# Substitutions in a minibinder against a Pseudomonas XRE family regulator

The target was an XRE family transcriptional regulator from Pseudomonas.

Target sequence: MYISDGVSDRLKEERDRLGLSQTDFGVLGGVSRGTQKAYEQGANSPDLRYLAALERAGVDIQYVLTGVKAFLSKSGIDSAESRILENYRSLSDGDKASVQRLTSALAVSTTN

Starting binder sequence: SADAAAALMELLLLIALSELEKLLAEGPPTESTVEIFAAMLEVAVRFKKKSPSSKKKFLKRFRRRAEKIYKEFKKRGDNRADKYWKKFQKEIDQ

Predicted complex (target, then binder):
């Protein structure tokens, strides 16, 4: 089993999970829309700089590369969720409040 | 760290832009649409204050997309976002 098997498909899955266009997901990874499209089609292999940028943003790179999610606790928190939580915990109280306002607004929208 | 804070905020700003563009394409703006826009602009001001200079291109593109969204509110005769947009314009250039 080669690491490249399914990487392009799982990359698209992660983008779909976040609800982002190829352009916007490419922004997270520091690449153009065309490069992002080529990665999702399997035409080009993603490089380590791109993958590291996505990991910093909270994309589950372990899943993208291996097809296996790693949970950090019995509560079912995966590595991407843990990254987002770590990033959140690093925020000042004022920044936490702003992030909470936005995430709450987005959550209400998706339930309506 | 500053990189961690910027990464989270950048992700949320992209998600918010995408959601707003989708909502406005699907139907008229609601109170929820306005609240996402207002909260997004607040996060954007904080992101600019904390982000490294390498994020200048992201912020330029963000401002262009946010302005397009605001203009869409105005085209539909919806003024609820006006005060948030005015405050954002004042604060983002400080």
């Amino acid at each position: 089993m080669y690491i490249s098997d399914g990487v392009s498909d799982r990359l698209k899955e992660e983008r779909d999970r976040l609800g982002l266009s190829q352009t916007d997901f490419g922004v997270l990874g520091g690449v153009s829309r065309g490069t992002q499209k080529a990665y999702e089609q399997g035409a080009n292999s993603p490089d380590l700089r791109y993958l590291a940028a996505l990991e910093r943003a909270g994309v589950d790179i372990q899943y993208v590369l291996t097809g296996v999610k790693a949970f950090l606790s019995k509560s079912g928190i995966d590595s991407a969720e843990s990254r987002i939580l770590e990033n959140y915990r690093s925020l000042s109280d004022g920044d936490k409040a702003s992030v909470q306002r936005l995430t709450s607004a987005l959550a209400v929208s998706t339930t309506n | 760290s500053a990189d961690a804070a910027a990464a989270l905020m950048e992700l949320l700003l992209l998600i918010a832009l995408s959601e707003l563009e989708k909502l406005l394409a699907e139907g008229p703006p609601t109170e929820s649409t306005v609240e996402i826009f207002a909260a997004m602009l607040e996060v954007a001001v904080r992101f600019k204050k904390k982000s490294p200079s390498s994020k200048k291109k992201f912020l330029k593109r963000f401002r262009r997309r946010a302005e397009k969204i605001y203009k869409e509110f105005k085209k539909r005769g919806d003024n609820r976002a006006d005060k948030y947009w005015k405050k954002f314009q004042k604060e983002i250039d400080q």

All structures and outcomes here were computed, and none was measured at the bench.

## Leu8 to Met and Leu11 to Lys

The first mutant changed Leu8 to Met and Leu11 to Lys in binder helix 1. Leu8 had rested against the target's Asn87 and Tyr88, and Leu11 against its Leu28. The pair left a weaker predicted binder, so the starting design remained the current lead. Met8 traded target Tyr88 for Leu91, Lys11 found no steady partner, and binder Ala4 and Met9 lost contacts. Poorer packing was the likely cost, from either substitution or both.

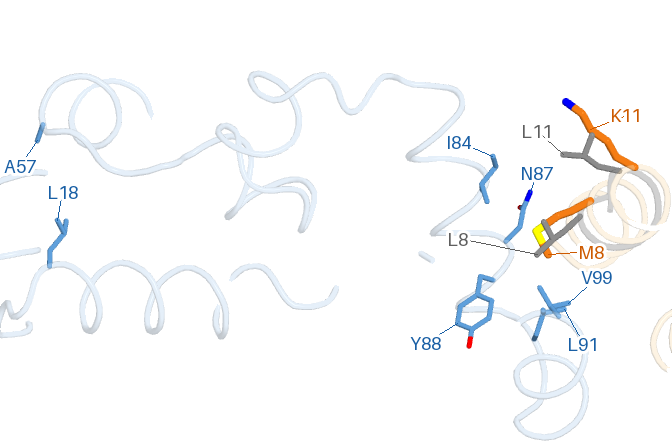
Leu8 to Met and Leu11 to Lys, with old side chains gray, new ones orange, and target residues including Leu18, Asn87, Tyr88 and Leu91 blue. These views use one predicted model apiece and draw its polar contacts as dashes; only those that persist from model to model count as bonds in the text.

## Ile15 to Gln

Ile15, in binder helix 1, lay against target Leu106. For predicted binding, changing it to Gln was beneficial, and this mutant became the current lead. Gln15 hydrogen-bonded to the backbone of target Leu18, while binder Glu10, Leu11 and Glu19 gained packing against target Leu28, Leu18 and Ser109, respectively. The amide probably helped by satisfying a backbone group that a hydrocarbon could not.

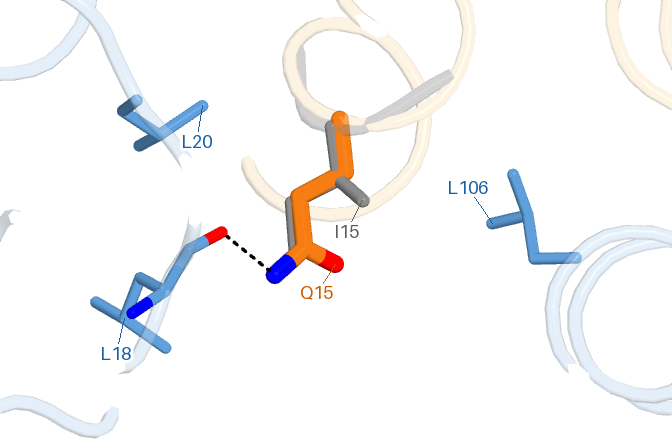
Ile15 to Gln, with target Leu18, Leu20 and Leu106.

## Leu12 to His

Binder Leu12, on helix 1 against target Val99 and Thr103, became His. When binding was modelled, the result was a large loss relative to the current lead. The mutant could not be placed reliably on the target, so there were no new contacts to read. A polar ring presumably suited this largely nonpolar patch poorly.

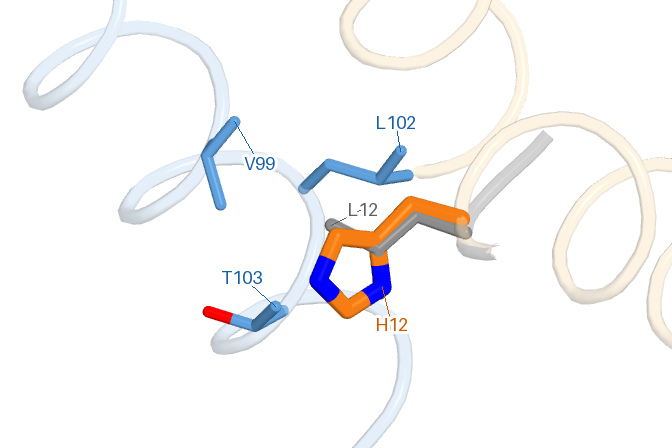
Leu12 to His, with target Val99, Leu102 and Thr103.

## Leu8 to Ser and Ser18 to Lys

In binder helix 1, Leu8 became Ser and Ser18 became Lys. The leucine had touched target Asn87 and Tyr88, and the serine had hydrogen-bonded to the backbone of target Gly19. These substitutions left a far weaker predicted binder and were dropped. No dependable complex emerged. Lost nonpolar surface at position 8 or crowding at position 18 could each have contributed.

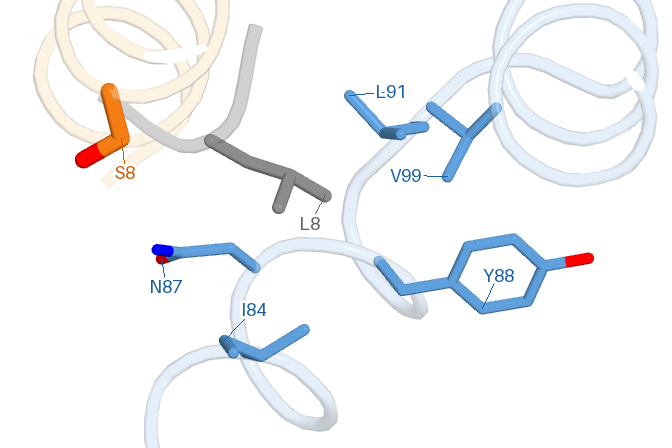
Leu8 to Ser, with target Ile84, Asn87 and Tyr88.

## Ser32 to Ala

Ser32, in binder helix 2, only grazed target Ala105, Val108 and Ser109. Its substitution with Ala was computed to benefit binding and was carried forward. Ala32 made no persistent contact with the target, so the contacts did not explain the gain. Alanine's greater preference for helices was one possible reason.

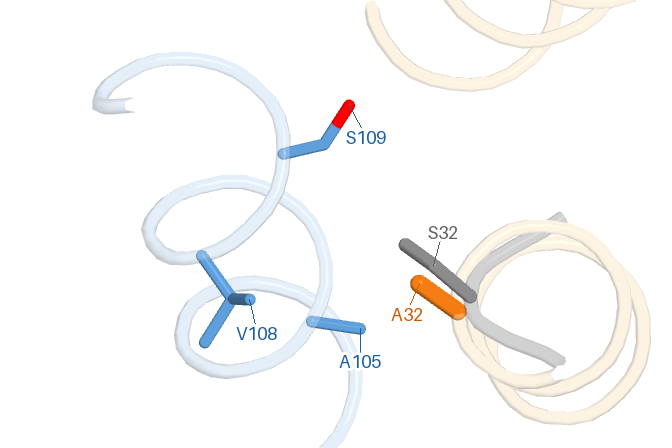
Ser32 to Ala, with target Ala105, Val108 and Ser109.

## Glu19 to Arg and Met40 to Ala

This mutant combined Glu19 to Arg in binder helix 1 with Met40 to Ala in helix 2. Glu19 had touched target Leu106 and Ser109, hydrogen-bonding to the latter, while Met40 just brushed target Leu102. The binding prediction showed a gain over the current lead, and both were kept.

Arg19 preserved the Leu106 packing and the Ser109 bond, and added a hydrogen bond to the backbone of target Leu106. Ala40 remained marginal. Arginine can donate to a backbone carbonyl, as glutamate cannot, which may have helped, but neither substitution was tested alone.

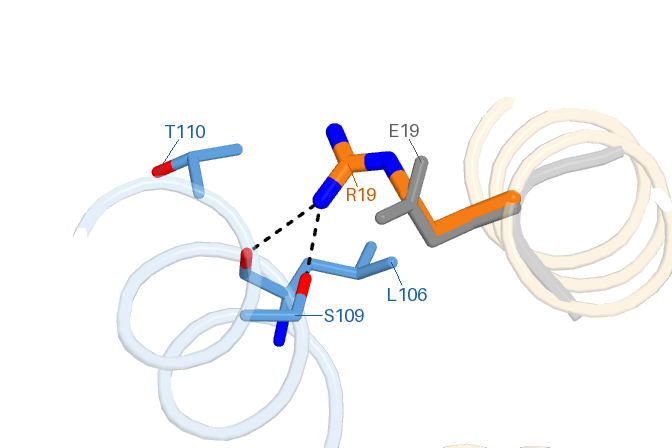
Glu19 to Arg, with target Leu106, Ser109 and Thr110.

## Leu14 to Tyr

Leu14, in binder helix 1, sat against target Asp24, Val27 and Leu28. Replacing it with Tyr left the binder much weaker in the prediction, and Leu stayed. Tyr14 touched the same residues, but binder Phe58 lost target Val27, and binder Leu8 lost a contact it had by then acquired with target Ile84. The larger ring may have disturbed the surrounding fit.

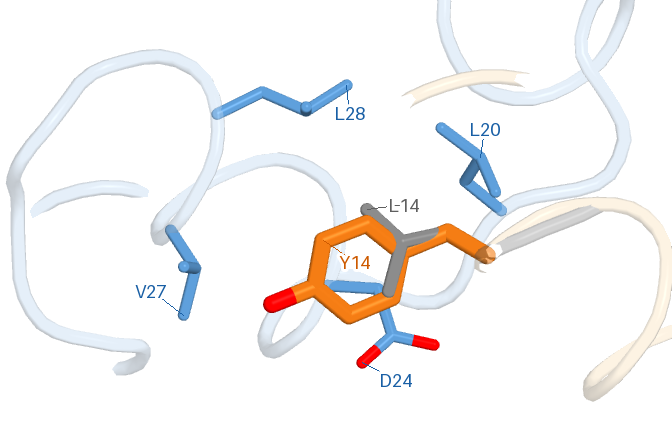
Leu14 to Tyr, with target Leu20, Asp24, Val27 and Leu28.

## Glu10 to Thr

Glu10, in binder helix 1, scarcely reached target Leu28. For modelled binding, changing it to Thr was favorable, and the mutant became the current lead. Thr10 settled against that leucine. A short, uncharged side chain bearing a methyl group probably made a better neighbor for it than a carboxylate had.

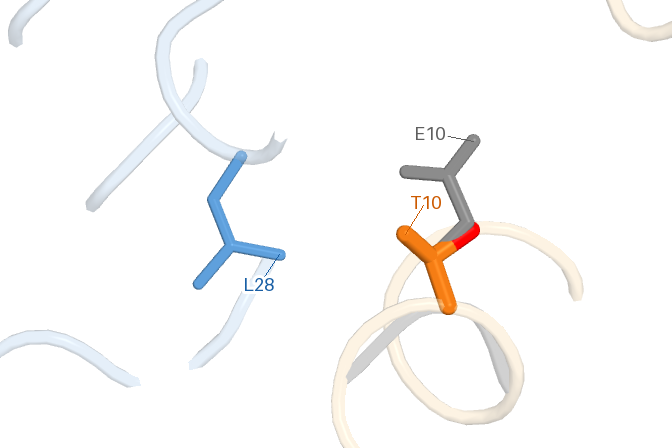
Glu10 to Thr, with target Leu28.

## Ala39 to Arg

Binder Ala39, on helix 2 against target Arg101 and Leu102, became Arg. Predicted binding came out about level with the current lead, which was retained. Arg39 kept both contacts but brought its positive charge close to target Arg101. Binder Glu35 lost its salt bridge to that residue, and binder Glu42 let go of target Ser98. Packing by the longer side chain may have offset these losses.

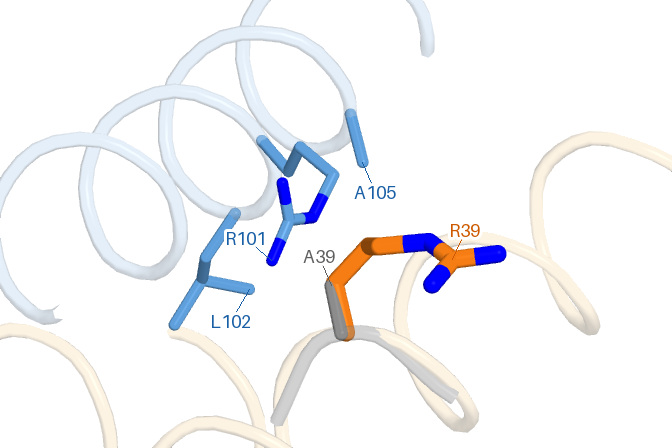
Ala39 to Arg, with target Arg101, Leu102 and Ala105.

## Arg46 to Tyr

Arg46, in binder helix 2, lay over the target's Gly94 and Asp95, forming a salt bridge with Asp95 and a hydrogen bond with Ser98. Substituting Tyr left a far weaker predicted binder, so Arg stayed. Tyr46 touched the same residues and hydrogen-bonded to Asp95 and its backbone, but the salt bridge was gone.

Helix 1 contacts shifted too: binder Leu8 exchanged target Ile84, Asn87 and Tyr88 for Val99, and binder Leu12 and Leu13 met target Leu102. The new contacts apparently could not replace the charge pair and the earlier seating of Leu8.

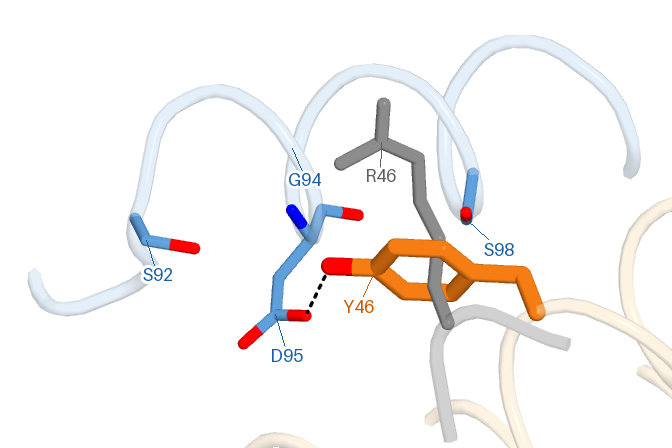
Arg46 to Tyr, with target Gly94, Asp95 and Ser98.

## Leu8 to Val

Leu8, in binder helix 1, was nestled against target Ile84, Asn87 and Tyr88. For predicted binding, shortening it to Val was strongly detrimental, and the substitution was discarded. Val8 touched target Asn87 and Val99 but missed Ile84 and Tyr88, and binder Glu35 lost target Ala105. This lone substitution suggested that the site depended on leucine's reach and shape as well as its hydrophobicity.

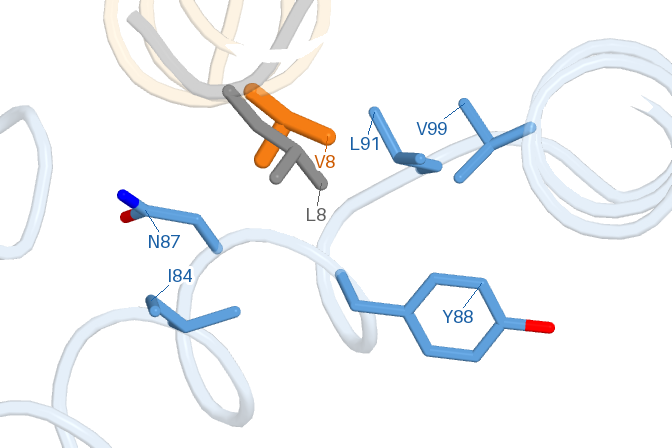
Leu8 to Val, with target Ile84, Asn87, Tyr88 and Val99.

## Ala4 to Asn and Tyr84 to Asp

Binder Ala4, on helix 1 against target Asn87, became Asn, while binder Tyr84, on helix 4 and only skimming target Arg101, became Asp. The computed result for binding was near parity with the current lead, and neither was kept. Asn4 still touched Asn87 and hydrogen-bonded to target Arg56, which binder Asp3 now also met. Asp84 had no stable partner, and binder Glu35 lost target Ala105. The gains and losses may have been small or may have cancelled.

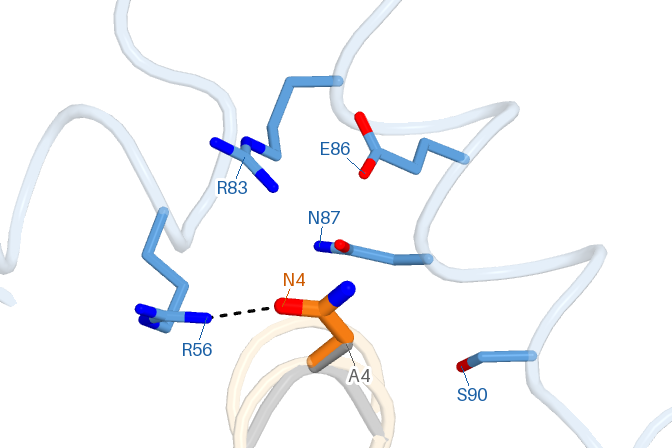
Ala4 to Asn, with target Arg56 and Asn87.

## Leu8 to Ile and Ala40 to Lys

Leu8 to Ile in binder helix 1 was paired with Ala40 to Lys in helix 2. Leu8 had contacted target Ile84, Asn87 and Tyr88, and Ala40 had lightly touched target Leu102. The pair left predicted binding much weaker and was rejected. The mutant had no trustworthy placement on the target. Isoleucine branches near the backbone, as valine does, and lysine may have put a charge among nonpolar residues, so either could have been responsible.

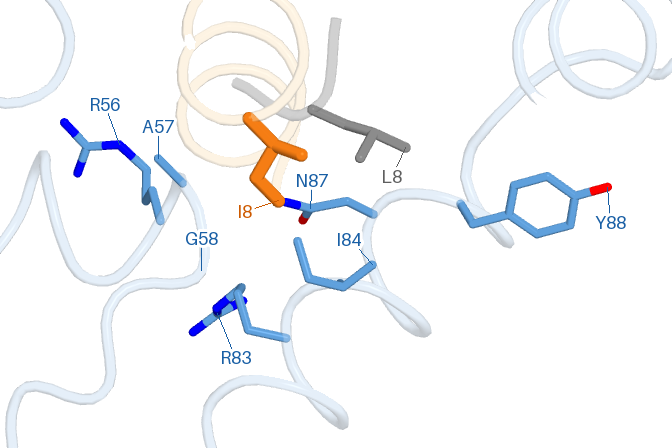
Leu8 to Ile, laid onto the earlier design's pose, with target Ile84, Asn87 and Tyr88.

## Leu8 to Tyr and Leu12 to Trp

In binder helix 1, Tyr replaced Leu8, which had touched target Ile84, Asn87 and Tyr88, and Trp replaced Leu12, which had touched target Val99 and Thr103. For modelled binding, the combination was highly detrimental, and the current lead stood. Tyr8 lost target Tyr88 and extended to Ala57 and Gly58, while Trp12 kept the old partners. Binder Ala4 and Ala16 lost target Asn87 and Leu102, respectively, and binder Glu35 shifted its packing from target Ala105 to Arg101. One or both rings may have propped the helix away from the surface.

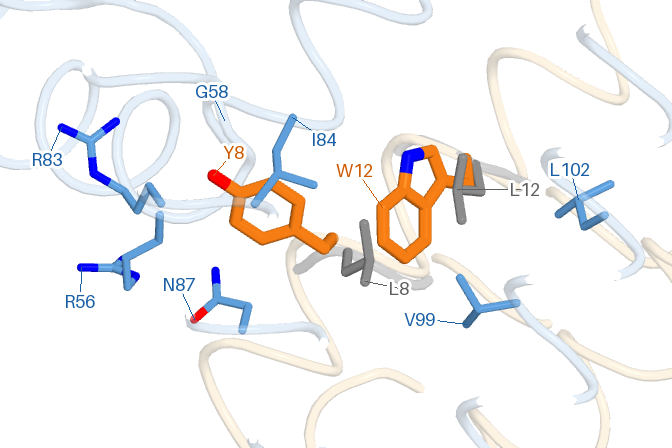
Leu8 to Tyr and Leu12 to Trp, with target Gly58, Ile84, Asn87, Val99 and Leu102.

## Glu35 to Val

Binder Glu35, on helix 2, formed a salt bridge with target Arg101 and leaned on target Ala105. With Val in its place, the binding prediction roughly matched the current lead, and Glu was retained. Val35 lost the bridge and only brushed Ala105. That charge pair seemed dispensable, perhaps because binder Glu42 also paired with Arg101.

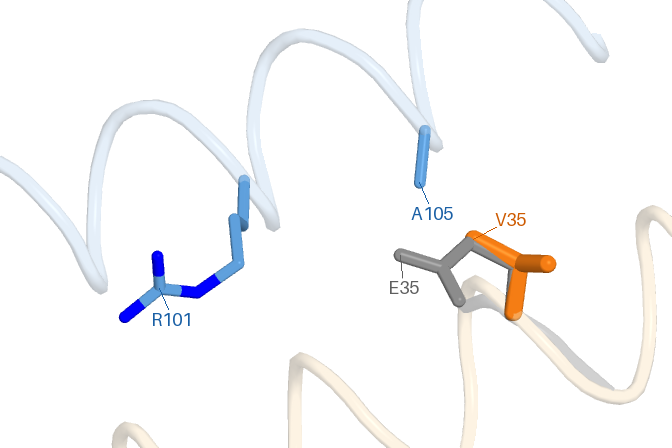
Glu35 to Val, with target Arg101 and Ala105.

## Arg19 to Ser

Arg19, in binder helix 1, lay along target Leu106 and hydrogen-bonded to its backbone and to target Ser109. Changing it to Ser left a much weaker predicted binder, so Arg stayed. Ser19 hardly reached either residue, and binder Leu8 lost target Ile84. Length probably mattered here, since both Glu and Arg had spanned a gap that Ser could not.

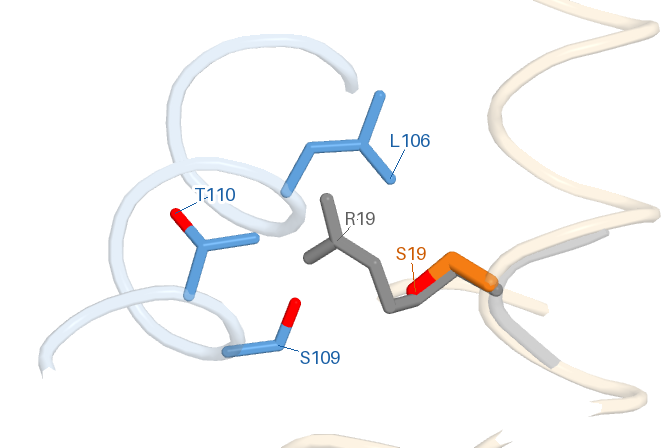
Arg19 to Ser, with target Leu106, Ser109 and Thr110.

## Ile36 to Arg and Ala39 to Glu

In binder helix 2, Ile36 became Arg and Ala39 became Glu. Ile36 had covered target Ala105 and Leu106, and Ala39 had met target Arg101 and Leu102. The pair was predicted to be severely detrimental to binding and was dropped. No reliable arrangement of the complex was found. Burying charge against nonpolar residues was a plausible cause. Position 39 had tolerated Arg, which cast some suspicion on Arg36 without clearing Glu39.

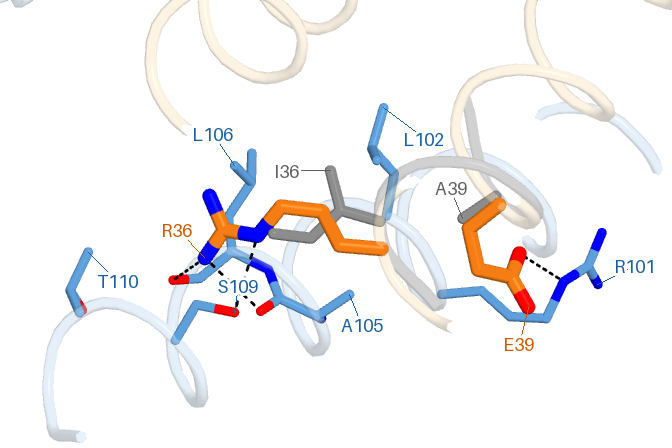
Ile36 to Arg and Ala39 to Glu, with target Arg101, Leu102, Ala105 and Leu106.

## Ala5 to Ile

Binder Ala5, on helix 1 and in only glancing contact with target Ser90 and Leu91, became Ile. Computed binding showed a loss relative to the current lead, and Ala was kept. Ile5 pressed against Leu91 and binder Glu35 gained packing with target Arg101, but binder Leu8 lost target Ile84. The extra bulk may have unsettled a more valuable contact nearby.

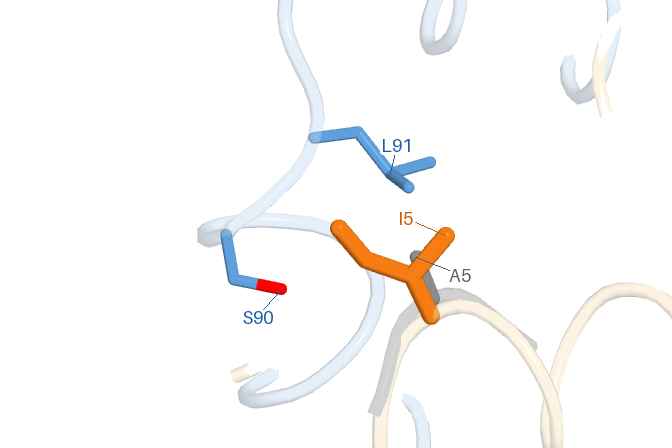
Ala5 to Ile, with target Ser90 and Leu91.

## The resulting design and what the target favored

The best design was the lead established by Glu10 to Thr, which also carried Ile15 to Gln, Glu19 to Arg, Ser32 to Ala and Met40 to Ala. It was predicted to bind far better than the start, with a confidently modelled interface.

Final binder sequence: SADAAAALMTLLLLQALSRLEKLLAEGPPTEATVEIFAAALEVAVRFKKKSPSSKKKFLKRFRRRAEKIYKEFKKRGDNRADKYWKKFQKEIDQ

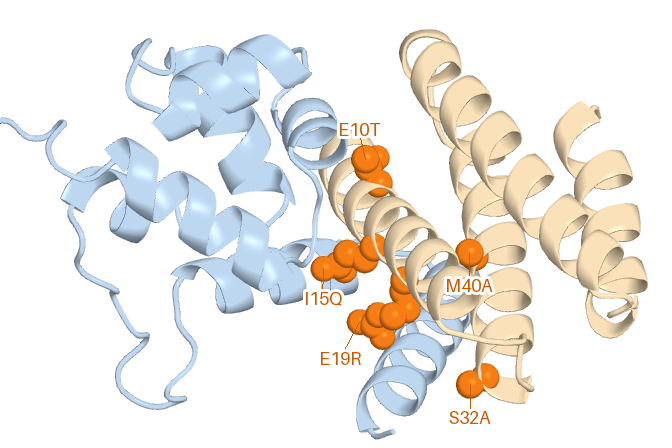
The final complex, with the target pale blue, the binder pale orange and side chains that differ from the start as orange spheres.

On binder helix 1, the predictions favored leucines at position 8, against target Ile84, Asn87 and Tyr88; at 12, against target Val99 and Thr103; and at 14, against target Asp24, Val27 and Leu28. They preferred a small, uncharged Thr at 10, and long hydrogen-bond donors able to reach the target backbone: Gln at 15 and Arg at 19.

On binder helix 2, they favored a positive Arg46 opposite target Asp95, and Ala at 32. Nonpolar residues at binder positions 11, 36 and 40, and Ser at 18, also looked worth keeping, though that evidence came only from paired substitutions. Positions 35 and 39 were more forgiving, accepting Val and Arg, respectively.

The predictions argued against exchanging the interface leucines for shorter, polar or aromatic side chains, enlarging binder Ala5, or giving up the reach of Arg19 or the charge of Arg46. A new local contact was a poor guide to predicted affinity when established packing was lost elsewhere.